Sequence variants of a minibinder against a Lactobacillaceae DUF4065 domain-containing protein

The target was a DUF4065 domain-containing protein from Lactobacillaceae.

Target sequence: MLDVFEIVNWLRVKNYDDLKQGKSHRELTQLRTMKLLYYMQAASLVVRQEPLFSAPIKAWKYGPVVAAVHGRYNGHREIVGTISQKDRNDFAKIQNIPSIAALSNKICVTYHNTNDSELVSHTYNEMPWQVADQSTEITKH

Starting binder, the initial reference: SDDDDRIIIRFRFRRVGDDDWELTITVRYRDDDGRLQTRSVTFDGPTVERVGDRDDPRYLVRANIGPDPDPANQFPVERIIDN

Computed backbone of the complex, before any changes:
């Protein structure tokens, strides 16, 4: 199980390098980071049968938030900025855990072309799975 | 293809009794051997709150799915379910 800031620093380093290489044109935002952390935790619980990180995820007005991460970057929409050696060390730590690196990369690939507003709309938009057909069985009776 | 590197995550709330709900999280991905895997975990004990008006009722369904019942370790899953 990781410190949530190790994962955040992995995301920051990845985005920094992607920007330098022309693989991305948008700096990672606090909002996008929260959604990526949310999806990574969900995938870890199912695929790895354990949490990826222990920091609480709270249900805020505009979606899930990791309060510690919000506090660290409060007042800042983008969170990448300057990349330190510490950030690079955190990135390398995750790259050396193949199961976590694979999961984290899959999440990034999956949501690469989903803009921040699409990530904010309705929690858990993942398709192509059918939501339970029994939603119509909760009738107006 | 680009589908090979993706991971699909689905959250499904199901009513299984009068006030009993389940949350199922399903993940579809390719493993290291390139084989398509589908895995699911089901959690009981979601709470339900009515959040729509009486002409268009909606249900906010919430689950705590952390490994520890401590609220600090909760992983919130929320969905508004239309009638």

All structures and changes in binding described here were computational predictions, and none was measured.

Step 1 made the mutation N83S at the binder's C-terminus, where Asn83 had no stable contact with the target. Computed binding was essentially unchanged, and the reference was retained. Ser83 was also free of the target, which probably explained the tolerance. In a shifted pose, binder Arg6 hydrogen-bonded to the backbone of target Thr110, and binder Phe11 met target Met127.

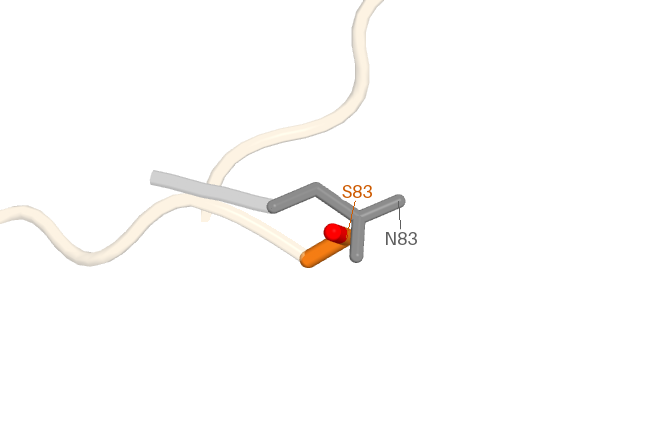
N83S, with no target residue near enough to draw; close-ups show the old side chain in gray, the new one in orange and target residues in blue. Dashes in these pictures mark polar contacts in a single prediction; the description keeps to bonds found in a majority of the models.

Step 2 combined I7Q+Y29G+N83W. The binder's loop residue Ile7 had lain against target Lys106 and Ile107, with a backbone hydrogen bond to Thr110. Binder Tyr29, in strand 2, had rested on target Val47, while Asn83 had no steady partner. Predicted affinity fell sharply, and the mutations were discarded. The binder could no longer be placed reliably. Loss of nonpolar packing at positions 7 and 29 was a likely cause, although the individual effects were not separated.

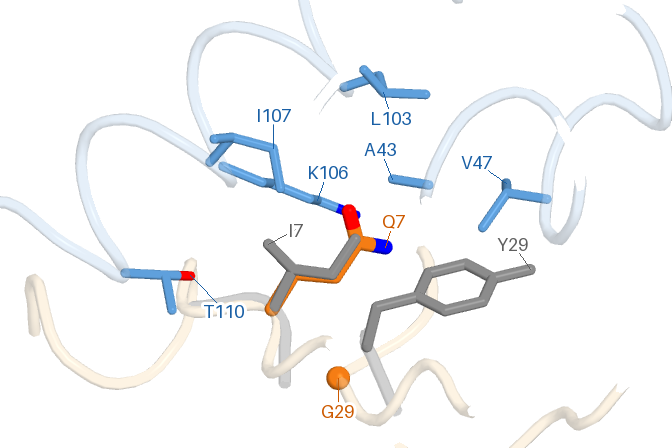
I7Q and Y29G with target Ala43, Val47, Leu103, Lys106, Ile107 and Thr110.

In step 3, V77Y replaced a strand 6 valine that only grazed target Tyr38. The modelled interface was about as good as before, and the reference stayed. Tyr77 merely brushed target Ile57 and Ala59, suggesting a peripheral site with room for a ring. Elsewhere contacts were traded as the pose moved: binder Ile25 reached target Ala42, for example, while binder Phe75 left it.

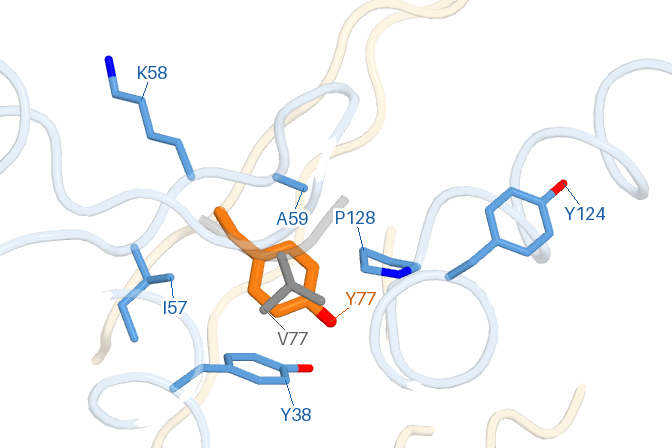
V77Y with target residues including Tyr38, Ile57 and Ala59.

Step 4 tested I9V+R14E+Q74V. In binder strand 1, Ile9 had packed against Tyr39 and Ala43 of a target helix, and Arg14 had no lasting contact. Gln74, in strand 6, had skimmed target Ile57. Computed binding went down, and the set was dropped. In the altered pose Val9 kept target Ala43 but lost Tyr39, while Glu14 and Val74 were as uninvolved as their predecessors. Reduced packing may have contributed, but the decline could not be assigned to I9V alone.

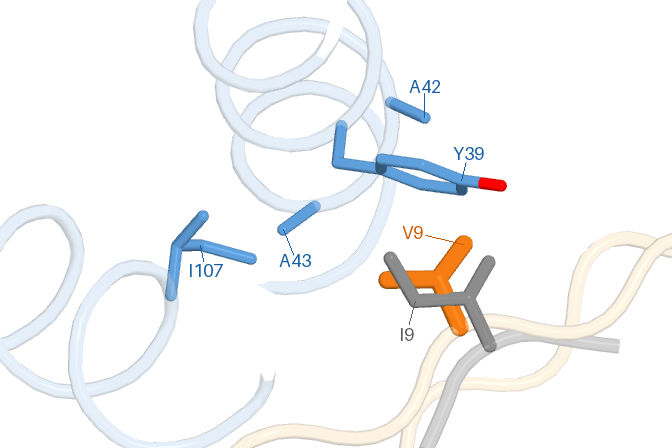
I9V with target Tyr39, Ala42, Ala43 and Ile107.

Step 5 introduced S1D at the binder's N-terminus, where the serine did not engage the target. Predicted affinity held level, and the mutation was not adopted. Asp1 found no partner either, so its charge probably mattered little, although the pose shifted and binder Ile9 slipped off target Ala43.

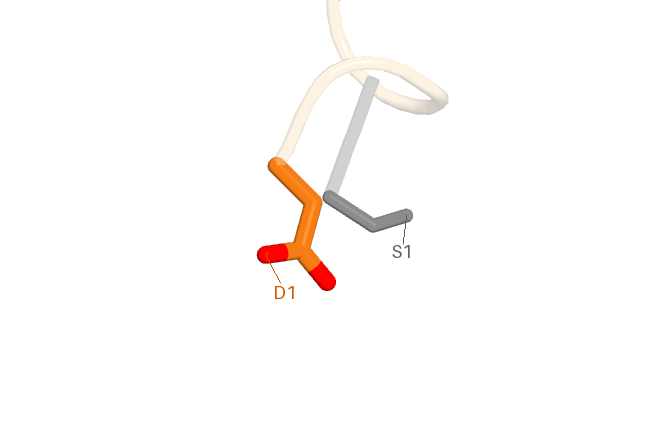
S1D, with no target residue close enough to be shown.

Step 6 applied I9N to the strand 1 isoleucine that sat against target Tyr39 and Ala43. The modelled interface deteriorated severely, and Ile9 was kept. No dependable pose was obtained, so new contacts could not be described. Asparagine is close to isoleucine in size, but its amide is costly to bury without hydrogen-bond partners and probably suited this nonpolar patch poorly.

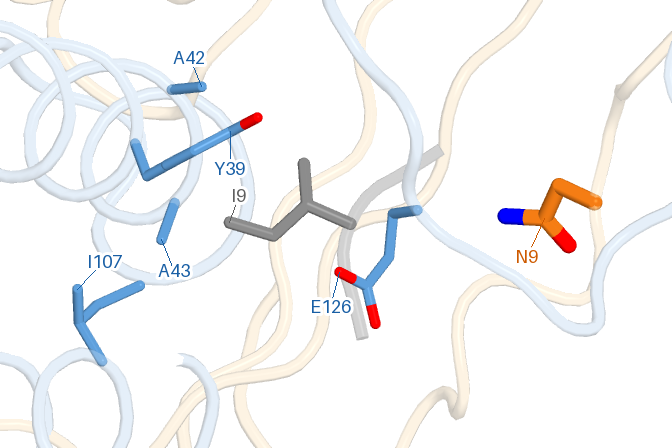
I9N overlaid on the reference pose, with target Tyr39, Ala42, Ala43, Ile107 and Glu126.

In step 7, F11H changed a strand 1 phenylalanine that had leaned on target Tyr38 and Ala42. Predicted affinity fell, leaving the reference in place. His11 packed against target Tyr38 and hydrogen-bonded to it, but no longer covered Ala42. With the change in pose, binder Ile9 lost target Ala43 and binder Arg6 bonded to the backbone of target Thr110. The added hydrogen bonds apparently did not make up for the lost hydrophobic packing.

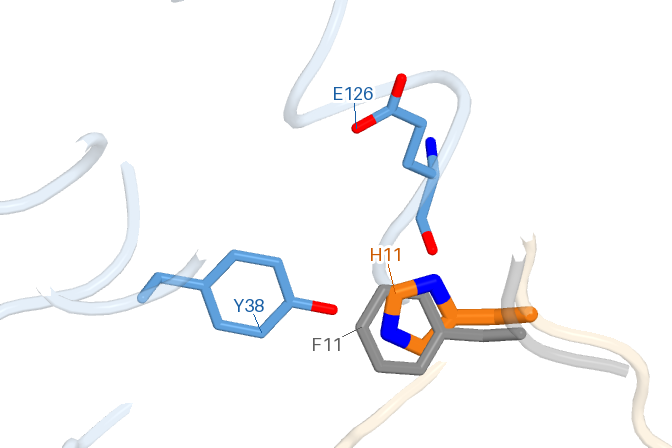
F11H with target Tyr38 and Glu126.

Step 8 made S40I in binder strand 3, where the serine had been in marginal contact with target Val46. There was no appreciable change in computed binding, and the serine was retained. The pose shifted, but Ile40 also only grazed that valine, so its extra hydrophobic surface probably went unused.

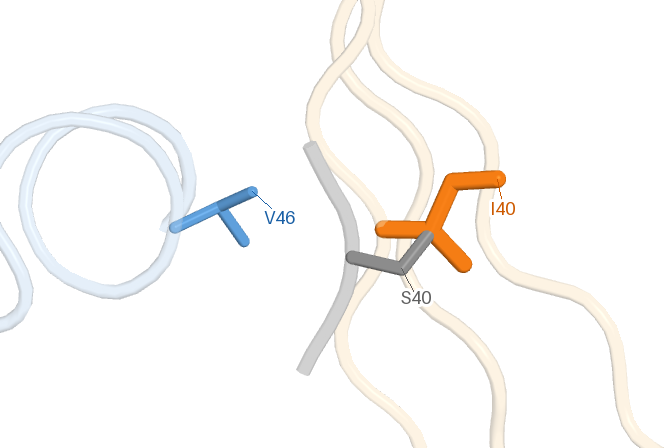
S40I beside target Val46.

Step 9 examined F75W in strand 6. Binder Phe75 had nestled among target Tyr38, Gln41, Ala42 and Leu45 on a helix and Ile57 on a loop. Predicted affinity stayed about the same, and the reference was unchanged. Of those partners, Trp75 kept Gln41 and Ile57. Binder Ile25 gained target Ala42, and binder Ile9 lost target Ala43. The site seemed to accommodate the larger ring through a shift in pose, without net benefit.

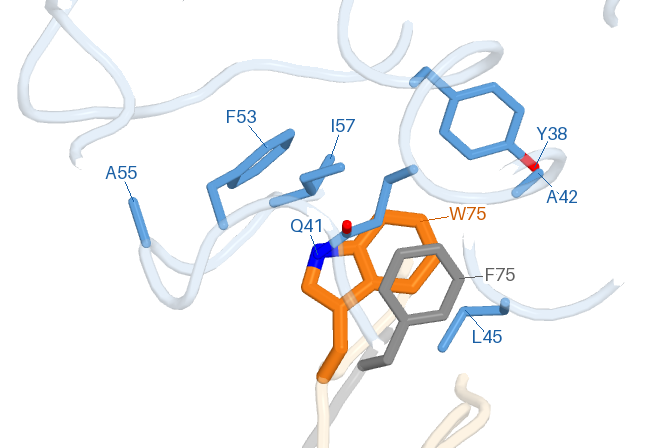
F75W with target residues including Tyr38, Gln41, Ala42, Leu45 and Ile57.

In step 10, I8R altered a strand 1 isoleucine with no persistent target contact. The modelled interface neither improved nor deteriorated, and the mutation was left out. Arg8 likewise had no partner, though binder Ile9 lost target Ala43 as the pose moved. Adjacent side chains in a strand point in opposite directions, which may explain why position 8 accepted a charge when position 9 had not accepted an amide.

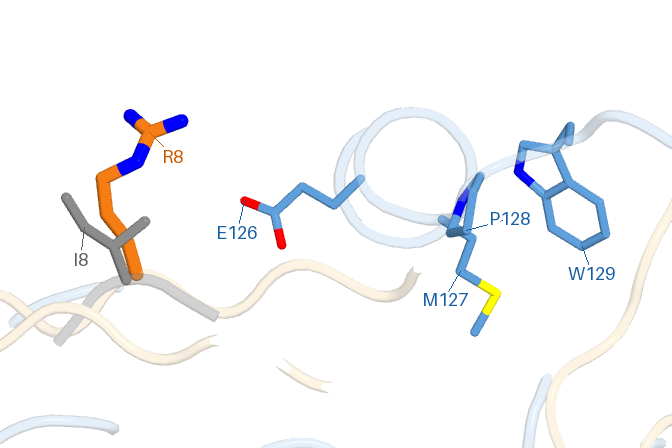
I8R with target Glu126, Met127, Pro128 and Trp129.

Step 11 combined R79L+I80P+I81L at the end of binder strand 6 and in the following loop. Arg79 had lightly touched target Tyr124, and neither isoleucine had a steady contact. Computed binding went up, and this variant became the reference. Leu79 packed against target Pro128, Pro80 grazed the same residue, and Leu81 remained free. The new pose brought binder Phe43, Leu60 and Ala72 onto target Leu45, Ala59 and Pro56, respectively, while binder Ile9 left target Ala43. Broader nonpolar contact plausibly accounted for the gain, but no single mutation could be credited.

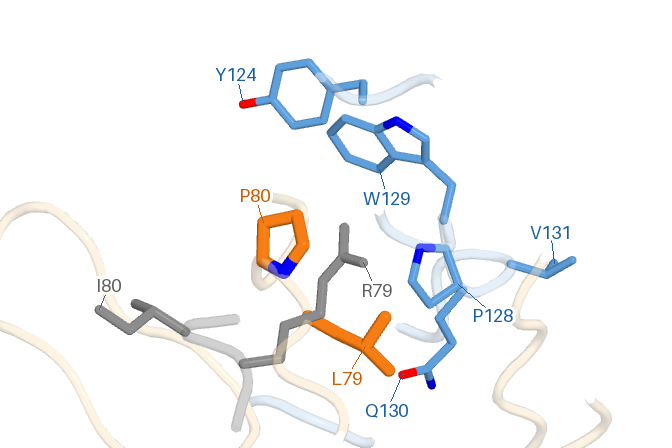
R79L and I80P with target Tyr124, Pro128, Trp129, Gln130 and Val131.

Step 12 made P80F, replacing the newly installed proline at the edge of target Pro128. Predicted affinity fell, so Pro80 stayed. Phe80 settled on target Ala59, and binder Leu79 moved from target Pro128 to Met127. The bulky ring, or the loss of proline's backbone constraint, may have positioned this segment less favorably, although the contacts alone did not establish a cause.

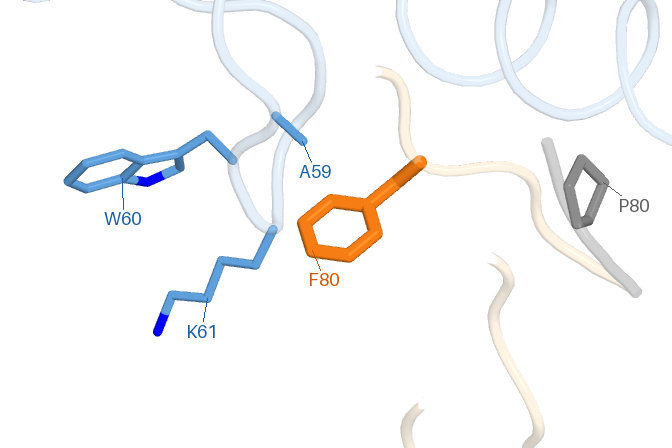
P80F with target Ala59, Trp60 and Lys61.

In step 13, V41R replaced a strand 3 valine that had rested on target Val46. The modelled interface improved, and the mutation joined the reference. Arg41 preserved the Val46 contact and added a hydrogen bond to the backbone of target Leu45. Arginine's aliphatic stem probably stood in for valine while its tip supplied the polar bond. The gain came despite a shift that cost binder Arg39 its hydrogen bond to the backbone of target Val47, and binder Leu79 its packing against target Pro128.

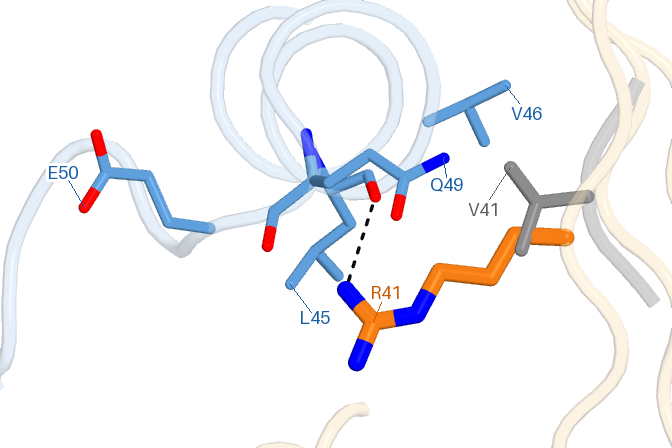
V41R with target Leu45, Val46, Gln49 and Glu50.

Step 14 tested F13L in binder strand 1, where the phenylalanine had made only glancing contact with target Ser135 and Thr136. Predicted affinity rose, and the variant was taken as the new reference. Leu13 only skimmed target Ala132, so direct contacts did not explain the result. The smaller side chain may have let the binder settle into a more favorable pose.

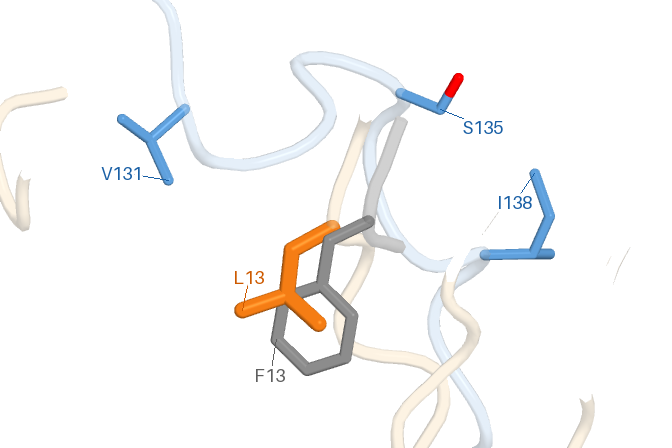
F13L with target Val131, Ser135 and Ile138.

Step 15 introduced I9V+E78S+L81R. In the reference, binder Ile9 again lay against target Tyr39 and Ala43, whereas Glu78 in strand 6 and Leu81 in the terminal loop had no regular partners. Computed binding remained about level, and the set was not carried forward. After a shift in pose, Val9 was only loosely in touch with target Tyr39, Ala42 and Ala43, Ser78 brushed target Glu126, and Arg81 stayed free. Valine thus appeared tolerable at position 9 in this background, though the other mutations could have masked a cost.

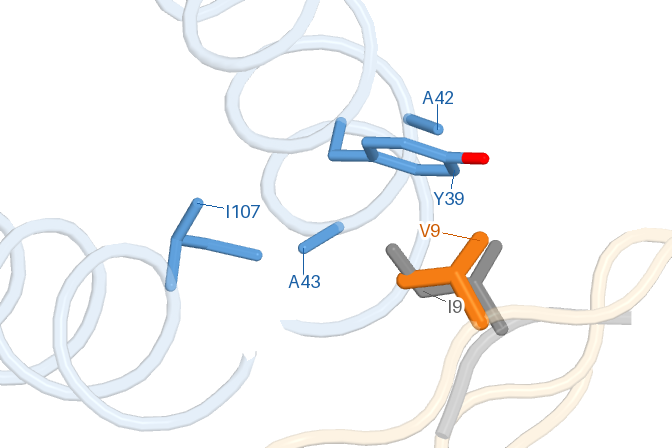
I9V shown against target Tyr39, Ala42, Ala43 and Ile107.

In step 16, F11I substituted the strand 1 ring that covered target Tyr38 and Ala42. The modelled interface deteriorated, and Phe11 was retained. Ile11 packed against target Pro128 instead, and in the shifted pose binder Arg39 regained its bond to the backbone of target Val47. Together with F11H, this suggested that the site favored a side chain both aromatic and nonpolar.

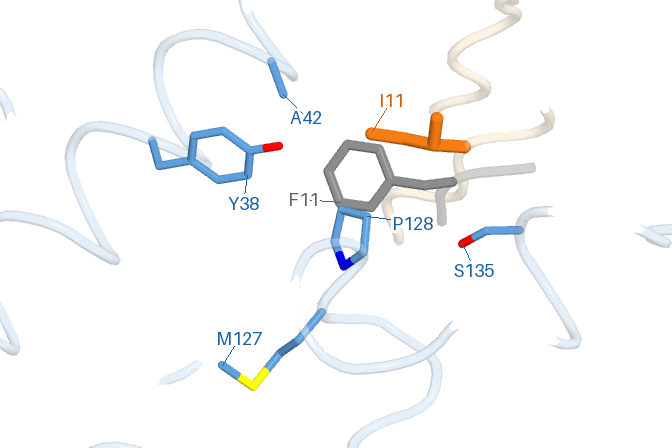
F11I with target Tyr38, Ala42, Met127, Pro128 and Ser135.

Step 17 made A72L in a binder loop, where the alanine had just reached target Ser54 and Pro56. Predicted affinity was little changed, and the reference stood. The pose moved and Leu72 made fuller contact with target Pro56, but this probably lay too near the rim of the interface to add much.

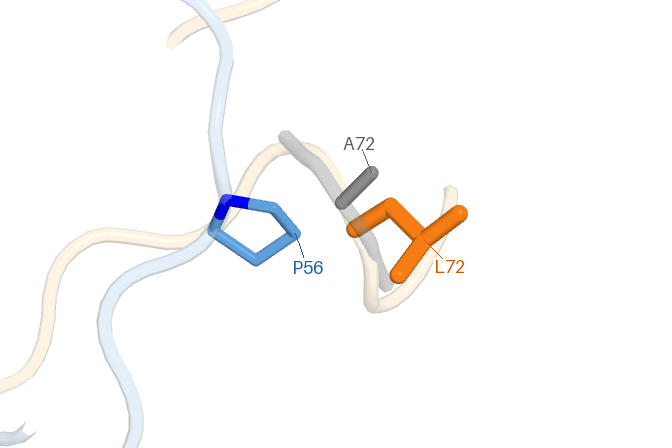
A72L beside target Pro56.

The best design overall was the reference established in step 14, which carried F13L+V41R+R79L+I80P+I81L. Its computed binding was far above that of the starting binder, and its interface was predicted with confidence.

Final binder sequence: SDDDDRIIIRFRLRRVGDDDWELTITVRYRDDDGRLQTRSRTFDGPTVERVGDRDDPRYLVRANIGPDPDPANQFPVELPLDN

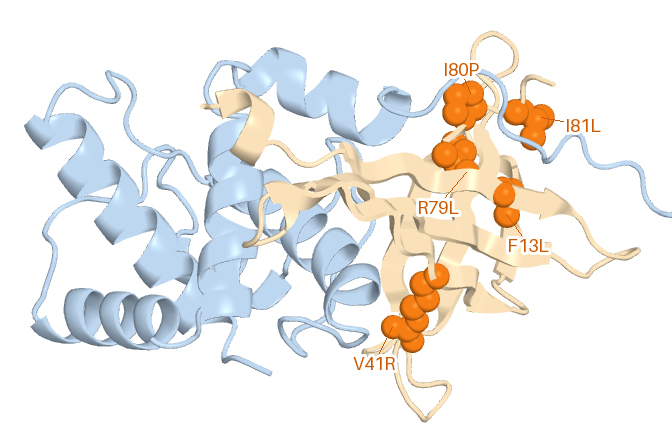
The final complex, with the target in pale blue, the binder in pale orange and side chains that differ from the start as orange spheres.

Taken together, the predictions favored a binder that covered the target helix from Tyr38 to Val47 with nonpolar side chains. Binder position 9 called for an aliphatic residue against target Tyr39 and Ala43, with isoleucine the safest choice. Position 11 did best with phenylalanine against target Tyr38 and Ala42, and position 75 accepted phenylalanine or tryptophan between the helix and target Ile57. Binder Ile25, Val27, Phe43 and Ile65 extended this cover over target Leu45 to Val47, while binder Ile7 and Tyr29 reached the helix bearing target Lys106. Polar contacts in the final model included backbone hydrogen bonds from binder Ile7, Arg30 and Pro76 to target Thr110, Lys106 and Tyr38, respectively, and a salt bridge between binder Arg12 and target Asp133.

Around this core, predicted affinity was highest with arginine at binder position 41, which combined packing with a bond to the target backbone, leucine at 13, and Leu79, Pro80 and Leu81 as a group. The predictions disfavored asparagine at 9, histidine or isoleucine at 11, phenylalanine in place of Pro80, and the combination that removed Ile7 and Tyr29 together. Single changes at the binder's termini or position 8, and larger side chains at 40, 72 or 77, offered no computed advantage.